The starting design was a 115-residue nanobody (VHH) directed at a DUF3788 family protein from Bacteroidia. Its structures and all effects described here were predicted, and no binding measurements were involved.

Target sequence: MSKGFFTNKNSKPTDVEIIDIVGKTKDNLELLFRYLTDELRLKGELKFYGINYGWALRFNKSGKSVVSIYPHKDCLTVQIILNKSQTDFALSSGFDSKIVQTIKNTEPIHEGKWVYLTVDERTEISAIKKLVDIRIKIK

Starting nanobody: QVQLQESGGGLVQAGGSLRLSCAVSGINVEFNFMYWYRQAPGKQRELVAIISNGGKTHYADSAKGRFTISRDNTKNTVYLQMDNLKPEDTAVYYCNAVDPYSEYWGQGTQVTVSS

Predicted complex (target, then binder):
Amino acid sequence: MSKGFFTNKNSKPTDVEIIDIVGKTKDNLELLFRYLTDELRLKGELKFYGINYGWALRFNKSGKSVVSIYPHKDCLTVQIILNKSQTDFALSSGFDSKIVQTIKNTEPIHEGKWVYLTVDERTEISAIKKLVDIRIKIK
Amino acid sequence: QVQLQESGGGLVQAGGSLRLSCAVSGINVEFNFMYWYRQAPGKQRELVAIISNGGKTHYADSAKGRFTISRDNTKNTVYLQMDNLKPEDTAVYYCNAVDPYSEYWGQGTQVTVSS
Repeated sequence: MSKGFFTNKNSKPTDVEIIDIVGKTKDNLELLFRYLTDELRLKGELKFYGINYGWALRFNKSGKSVVSIYPHKDCLTVQIILNKSQTDFALSSGFDSKIVQTIKNTEPIHEGKWVYLTVDERTEISAIKKLVDIRIKIK
Repeated sequence: QVQLQESGGGLVQAGGSLRLSCAVSGINVEFNFMYWYRQAPGKQRELVAIISNGGKTHYADSAKGRFTISRDNTKNTVYLQMDNLKPEDTAVYYCNAVDPYSEYWGQGTQVTVSS
């Protein structure tokens, strides 16, 4: 199964299509989007990452990826890159066991772990905000 | 309703120390990341320190070795111990927290370090 729902390179999703597909997860998507844009002052851009991933809303700061959000049916796949120090901080920060195991089980590529998390309407979105904070605020 | 209230700022000579406090209500400091920021006149607000749920700490380069973030879970209070203060530490210091719905800031406390 692809990371995101929209896997056609030639069919960039609209905002309406994204909201429709994420369904019950739209409130968490909006909370995360507002945090990224209003509080962190980042701009999102849709990027295509191939047929196994699809279109994602990507947020960068200073040329580095902060987070990529892949809309999917009734959920999101959220991708965050954690370097060594960010990983060590995250693993000591009291995240729930599913997030901790996902981070531990991710093999690093180059200078970071490319962590993929499933977010649905039941997810405590503060956990995702905390991971974003680690990525953007810890060097 | 979440409230963050900083205290402990003031005027201090270079080389001196101050302890800032952030009294928190409406959220539990034990289960949230807590932050100290500062803003000097004419500069952007900058991170000073983080304490995570698990008690892990992180410091900006300008603060390492001189500042210590801590918390008292029974008083629901976060602290910033500031030692060996320098004039460039002069700023308004802010306590900050984030929950699922919003980001919260205290009113700030002024720290002024004279040479």

Residues are numbered sequentially along each chain, not by an antibody scheme. The nanobody lay across a largely helical face of the target. In CDR1, F33 packed against target F89, S93, F95, K130 and I134, while the F31 backbone and Y35 hydrogen-bonded to target K130 and D133, respectively. CDR2 covered target F89, S92, S93 and I138, framework Y37 and L47 met target K137, and CDR3 reached target L31, Y35, E39, S126 and K129.

Each step mutated the template, meaning the best design so far, and was compared with it. Mutations always refer to the binder.

## Step 1: H58Y

Taken on its own, H58Y was predicted to favor binding. The CDR2 histidine had packed against target F89 and I138. Tyrosine kept that packing and added a hydrogen bond to the backbone of target K139, probably helped by its longer reach. The variant became the template.

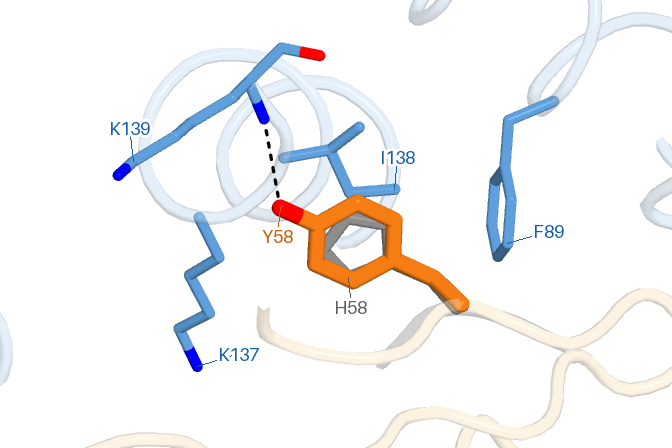
H58Y beside target F89, K137, I138 and K139, with the old side chain gray, the new one orange and target residues blue. Here and below, any dashes link polar atoms that lie close in one sampled model; the text goes by what most predictions agree on, which may be fewer bonds.

## Step 2: S102A

The S102A variant showed roughly unchanged predicted affinity. Serine and alanine both only grazed target K129, suggesting that this CDR3 hydroxyl contributed little. The template kept S102.

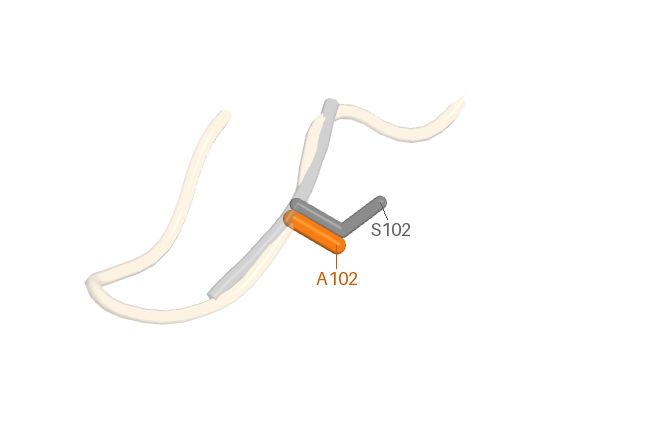
S102A, with no target residue near enough to be drawn.

## Step 3: Y58N/S102G/E103D

With Y58N/S102G/E103D, the nanobody was predicted to bind far more loosely than the template and could not be placed reliably on the target. Asparagine removed the ring that lay against target F89 and I138, glycine may have loosened CDR3, and aspartate preserved an acidic charge at a position close to target E39. Their contributions could not be separated.

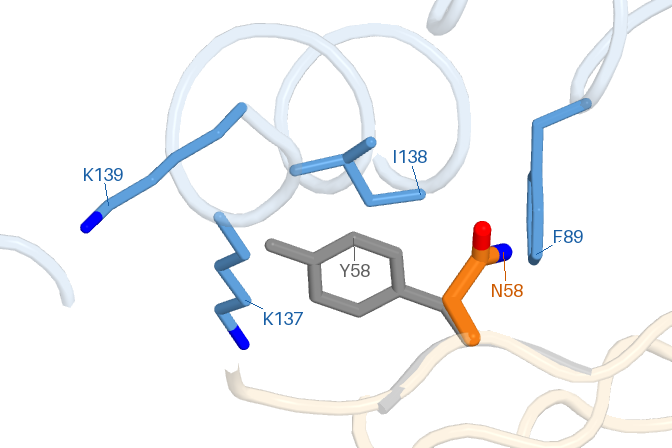
Y58N, superposed on the template's pose, with target F89, K137, I138 and K139.

## Step 4: N53L

The N53L variant was expected to bind much worse, and its position on the target was uncertain. N53 in CDR2 had hydrogen-bonded to target K130. A leucine side chain cannot accept that bond, so the loss probably reflected a hydrocarbon group occupying a polar site.

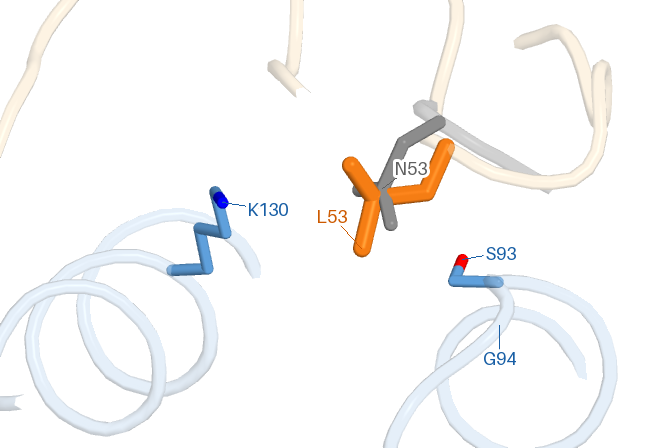
N53L with target S93, G94 and K130.

## Step 5: F33H

Predicted binding with F33H worsened sharply, and no dependable binding mode emerged. F33 had rested among target F89, S93, F95, K130 and I134. Histidine is aromatic but smaller and more polar, which presumably suited this largely hydrophobic patch poorly.

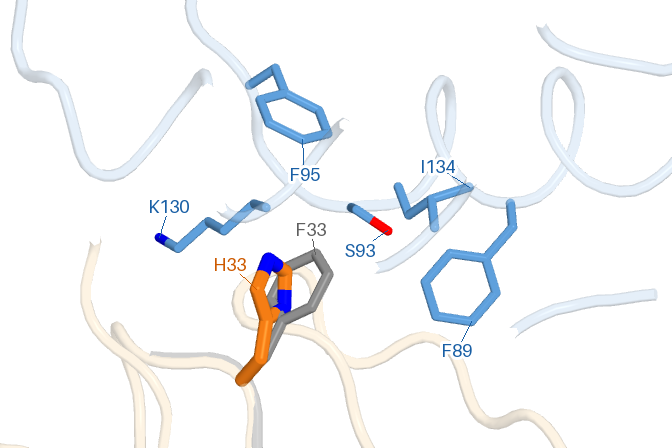
F33H, superposed on the template's pose, with target F89, S93, F95, K130 and I134.

## Step 6: S52Q

By itself, S52Q appeared strongly to disfavor binding in the model, leaving the complex poorly defined. S52 in CDR2 had fitted against target F89 and S93 and hydrogen-bonded to the latter. Glutamine can also form hydrogen bonds but may have been too long for the space.

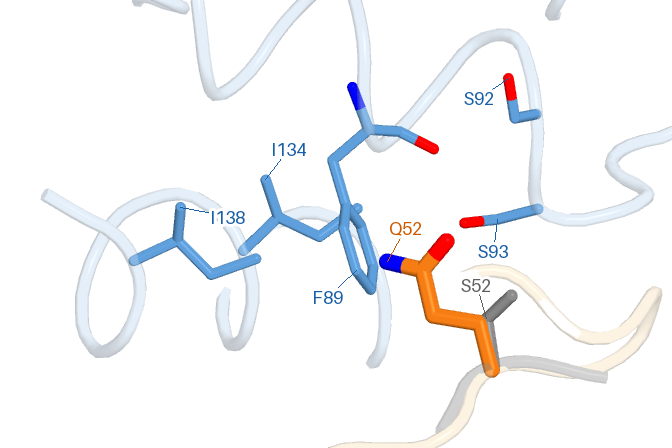
S52Q, superposed on the template's pose, with target F89, S92, S93, I134 and I138.

## Step 7: V98F

V98F gave a gain in predicted affinity. The CDR3 valine had touched target Y35, whereas phenylalanine lay against target S126, K129 and K130. Contact between its ring and the hydrocarbon stems of the lysines plausibly outweighed the packing lost elsewhere, between binder I50 and target F89 and between binder P100 and target S126. The template now carried H58Y/V98F.

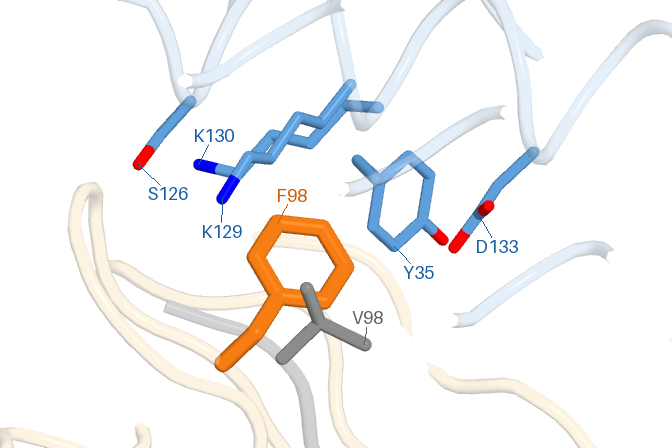
V98F with target Y35, S126, K129, K130 and D133.

## Step 8: K56S/P100W/Y101F

Combining K56S/P100W/Y101F produced a much weaker predicted binder than the template. S56 kept the lysine's packing on target F89 and S92 and added hydrogen bonds to S92. W100 retained the backbone bond to target K129 and spread across target E124 through S126 and K129. F101 left target L31 and only brushed target E39 and K129.

Elsewhere, binder Y35 and F98 gained packing on target D133, while F33 lost target F95 and F98 lost target S126. The added contacts did not translate into a benefit, possibly because these established ones were disturbed.

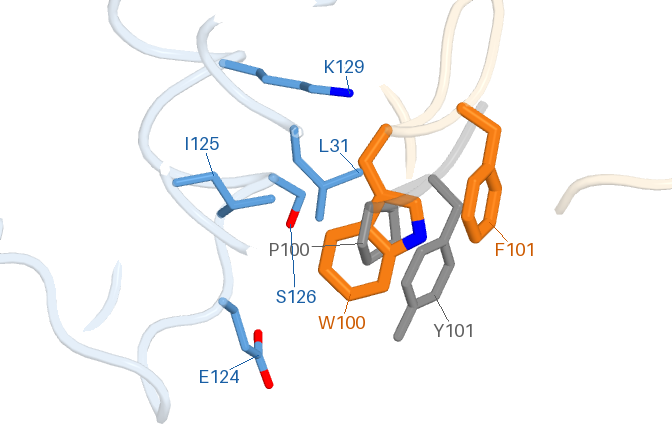
P100W and Y101F with target L31, E124, I125, S126 and K129.

## Step 9: F98A

The F98A variant was predicted to bind far worse. Alanine made no persistent contact with the target, presumably because a methyl group could not reach the surface of target S126, K129 and K130 that the ring had covered.

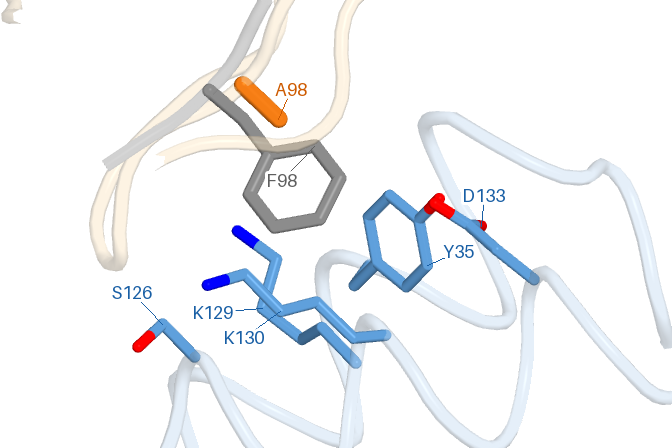
F98A with target Y35, S126, K129, K130 and D133.

## Step 10: S52M

With S52M, computed binding deteriorated greatly, and the nanobody found no well-defined placement. Methionine removed the hydroxyl and added bulk beside target F89 and S93. Since polar glutamine had also fared badly, limited space was a likely common cause.

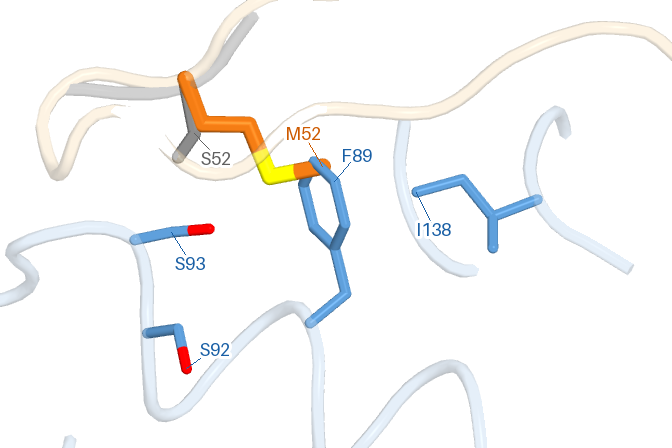
S52M, superposed on the template's pose, with target F89, S92, S93 and I138.

## Step 11: Y35N

Alone, Y35N was predicted to disfavor binding heavily, and the resulting complex was unreliable. Binder Y35 had hydrogen-bonded to target D133. Asparagine was probably too short to reach that carboxylate, and the ring may also have supported neighboring binder residues.

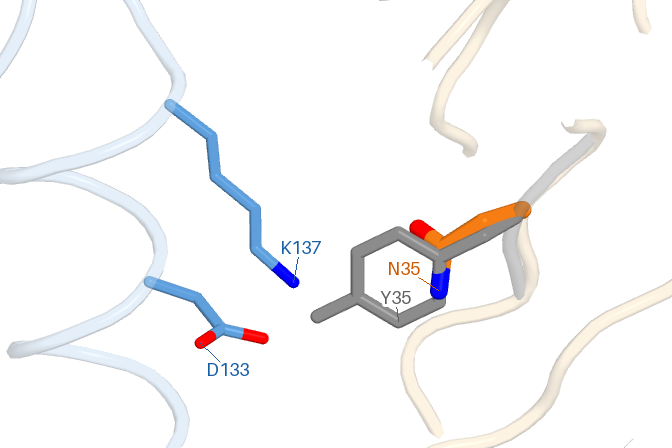
Binder Y35N, superposed on the template's pose, with target D133 and K137.

## Step 12: N53D/Y58L/F98Y

N53D/Y58L/F98Y brought a large loss of predicted affinity, with no trustworthy arrangement of the chains. Aspartate might in principle have paired with target K130, but leucine lacked the hydroxyl for bonding to target K139, and tyrosine added a polar group to the ring lying on target S126, K129 and K130. No single mutation could be held responsible.

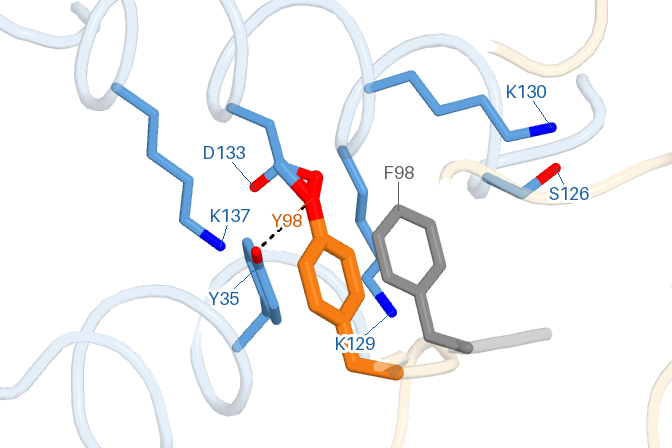
F98Y with target Y35, S126, K129, K130, D133 and K137.

## Step 13: K56N/Y58S/P100T

The binder carrying K56N/Y58S/P100T was modelled as much looser than the template. N56 kept the packing on target F89 and S92 and gained a hydrogen bond to S92. T100 kept the backbone bond to target K129 and added a bond to target E124. However, S58 retained only target F89, losing I138 and K139, and binder F98 shifted from target S126 toward D133. The new polar contacts apparently did not offset the lost tyrosine or proline.

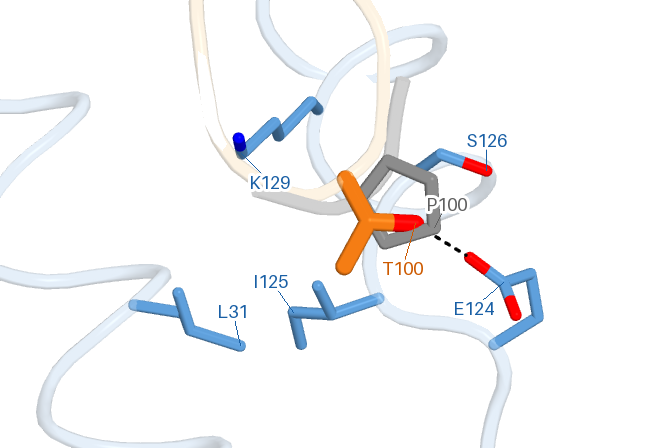
P100T with target L31, E124, I125, S126 and K129.

## Step 14: F98L

The F98L variant was expected to bind worse. Leucine packed against target Y35 and K129 but gave up S126 and K130, although binder P100 regained target S126. The penalty was smaller than with alanine, suggesting that hydrophobic bulk partly substituted for the flat ring.

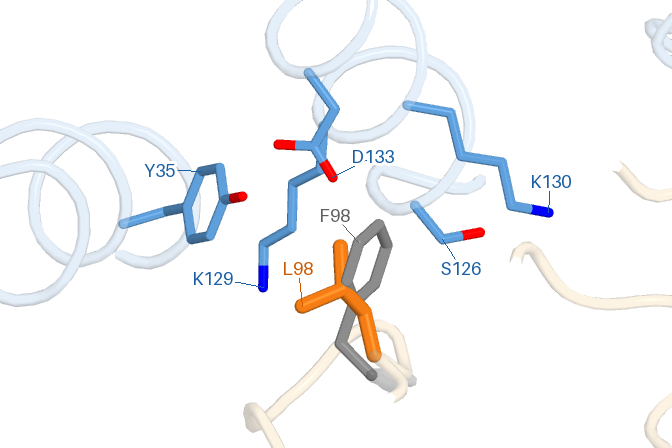
F98L with target Y35, S126, K129, K130 and D133.

## Step 15: D99S

Predicted binding fell steeply with D99S. In this template, the CDR3 aspartate had only lightly touched target S126 and K129, while serine made a backbone hydrogen bond to K129. The contacts did not explain the loss, though the negative charge may have complemented nearby target lysines or stabilized the loop.

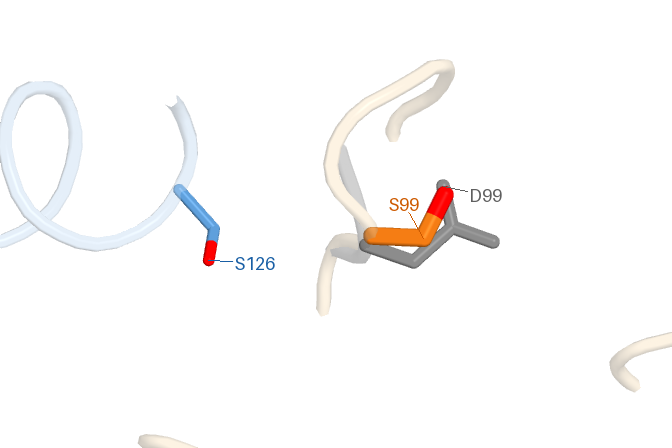
D99S with target S126.

## Step 16: N32I/Y58L/Y101N

Taken together, N32I/Y58L/Y101N strongly disfavored predicted binding and left the nanobody's placement unresolved. N32 in CDR1 had scarcely met target K130, Y58 had engaged target F89, I138 and K139, and Y101 had packed against target L31. Loss of Y58 was again a plausible contributor, but it was not isolated.

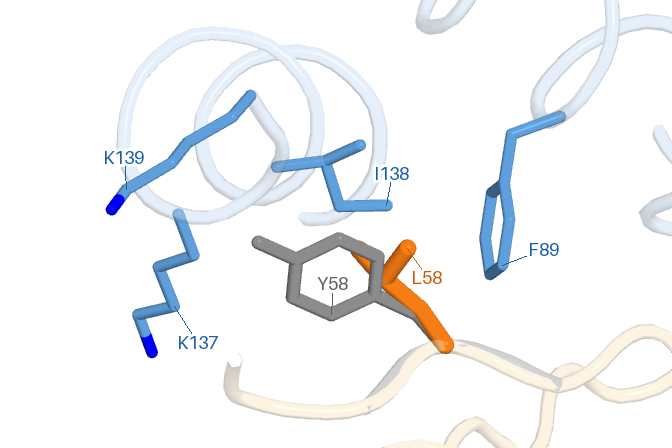
Y58L, superposed on the template's pose, with target F89, K137, I138 and K139.

## Step 17: Y35G/K56R/P100N

For Y35G/K56R/P100N, predicted affinity dropped sharply and no credible complex formed. Glycine removed the side chain that bonded to target D133, arginine preserved the positive charge beside target F89 and S92, and asparagine removed a proline restraint from CDR3. The earlier Y35N result made Y35G the leading suspect.

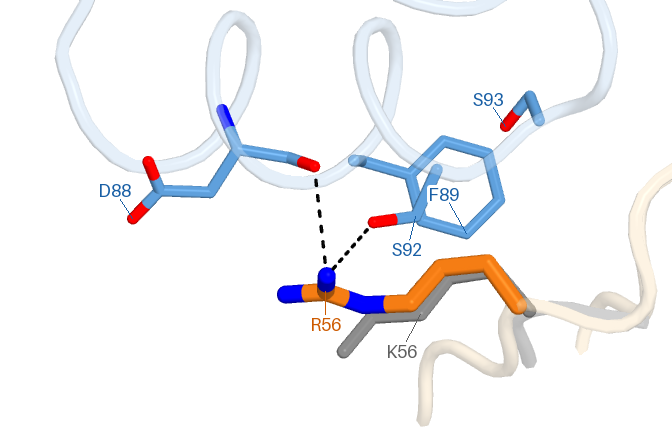
K56R with target D88, F89, S92 and S93.

## Step 18: K56R/Y101D/E103S

With K56R/Y101D/E103S, the nanobody was predicted to bind more tightly than the template. R56 kept the packing on target F89 and S92, and added hydrogen bonds to S92 and the backbone of target D88, as suits a long side chain with several donors. D101 gave up the packing on target L31 and only skimmed L31 and K129. S103 lay against target E39 without the glutamate's like charge, and binder F98 gained contact with target Y35.

Added hydrogen bonding and relief of repulsion could both have helped, but neither was tested alone. All three mutations were carried forward.

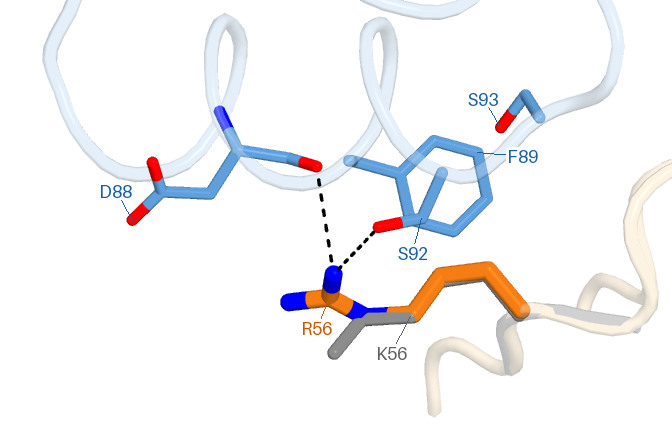
K56R with target D88, F89, S92 and S93.

## The resulting design

The best design overall carried K56R/H58Y/V98F/Y101D/E103S and was predicted to bind far better than the starting nanobody.

Final nanobody: QVQLQESGGGLVQAGGSLRLSCAVSGINVEFNFMYWYRQAPGKQRELVAIISNGGRTYYADSAKGRFTISRDNTKNTVYLQMDNLKPEDTAVYYCNAFDPDSSYWGQGTQVTVSS

Its confidently modelled interface also included a salt bridge between framework D61 and target K139, and a hydrogen bond from binder N53 to the backbone of target S93.

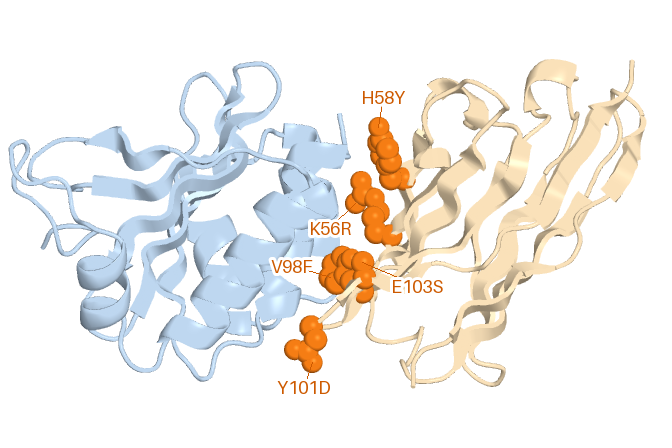
The whole final complex, with the target pale blue, the binder pale orange and side chains that differ from the start as orange spheres.

## What the target favored

The predictions favored aromatic binder residues at the main anchoring sites: F33 in the patch formed by target F89, F95 and I134, Y58 against target F89, I138 and K139, F98 across target S126, K129 and K130, and Y35 reaching target D133. They also favored a small serine at binder position 52 beside target S93, a hydrogen-bond acceptor at 53 for target K130, and retention of D99. With less certainty, because they arrived together, they supported R56 near target D88 and S92 and a neutral residue at 103 beside target E39. Binder position 102 tolerated alanine, and the ring at 101 was dispensable in the final combination.

The predictions argued against shrinking the anchoring rings, enlarging residue 52 or making residue 53 hydrophobic. Replacing P100 also warranted caution, although it was tested only in combinations. Extra contacts at the edge of the interface brought no predicted advantage in variants where the central packing was disturbed.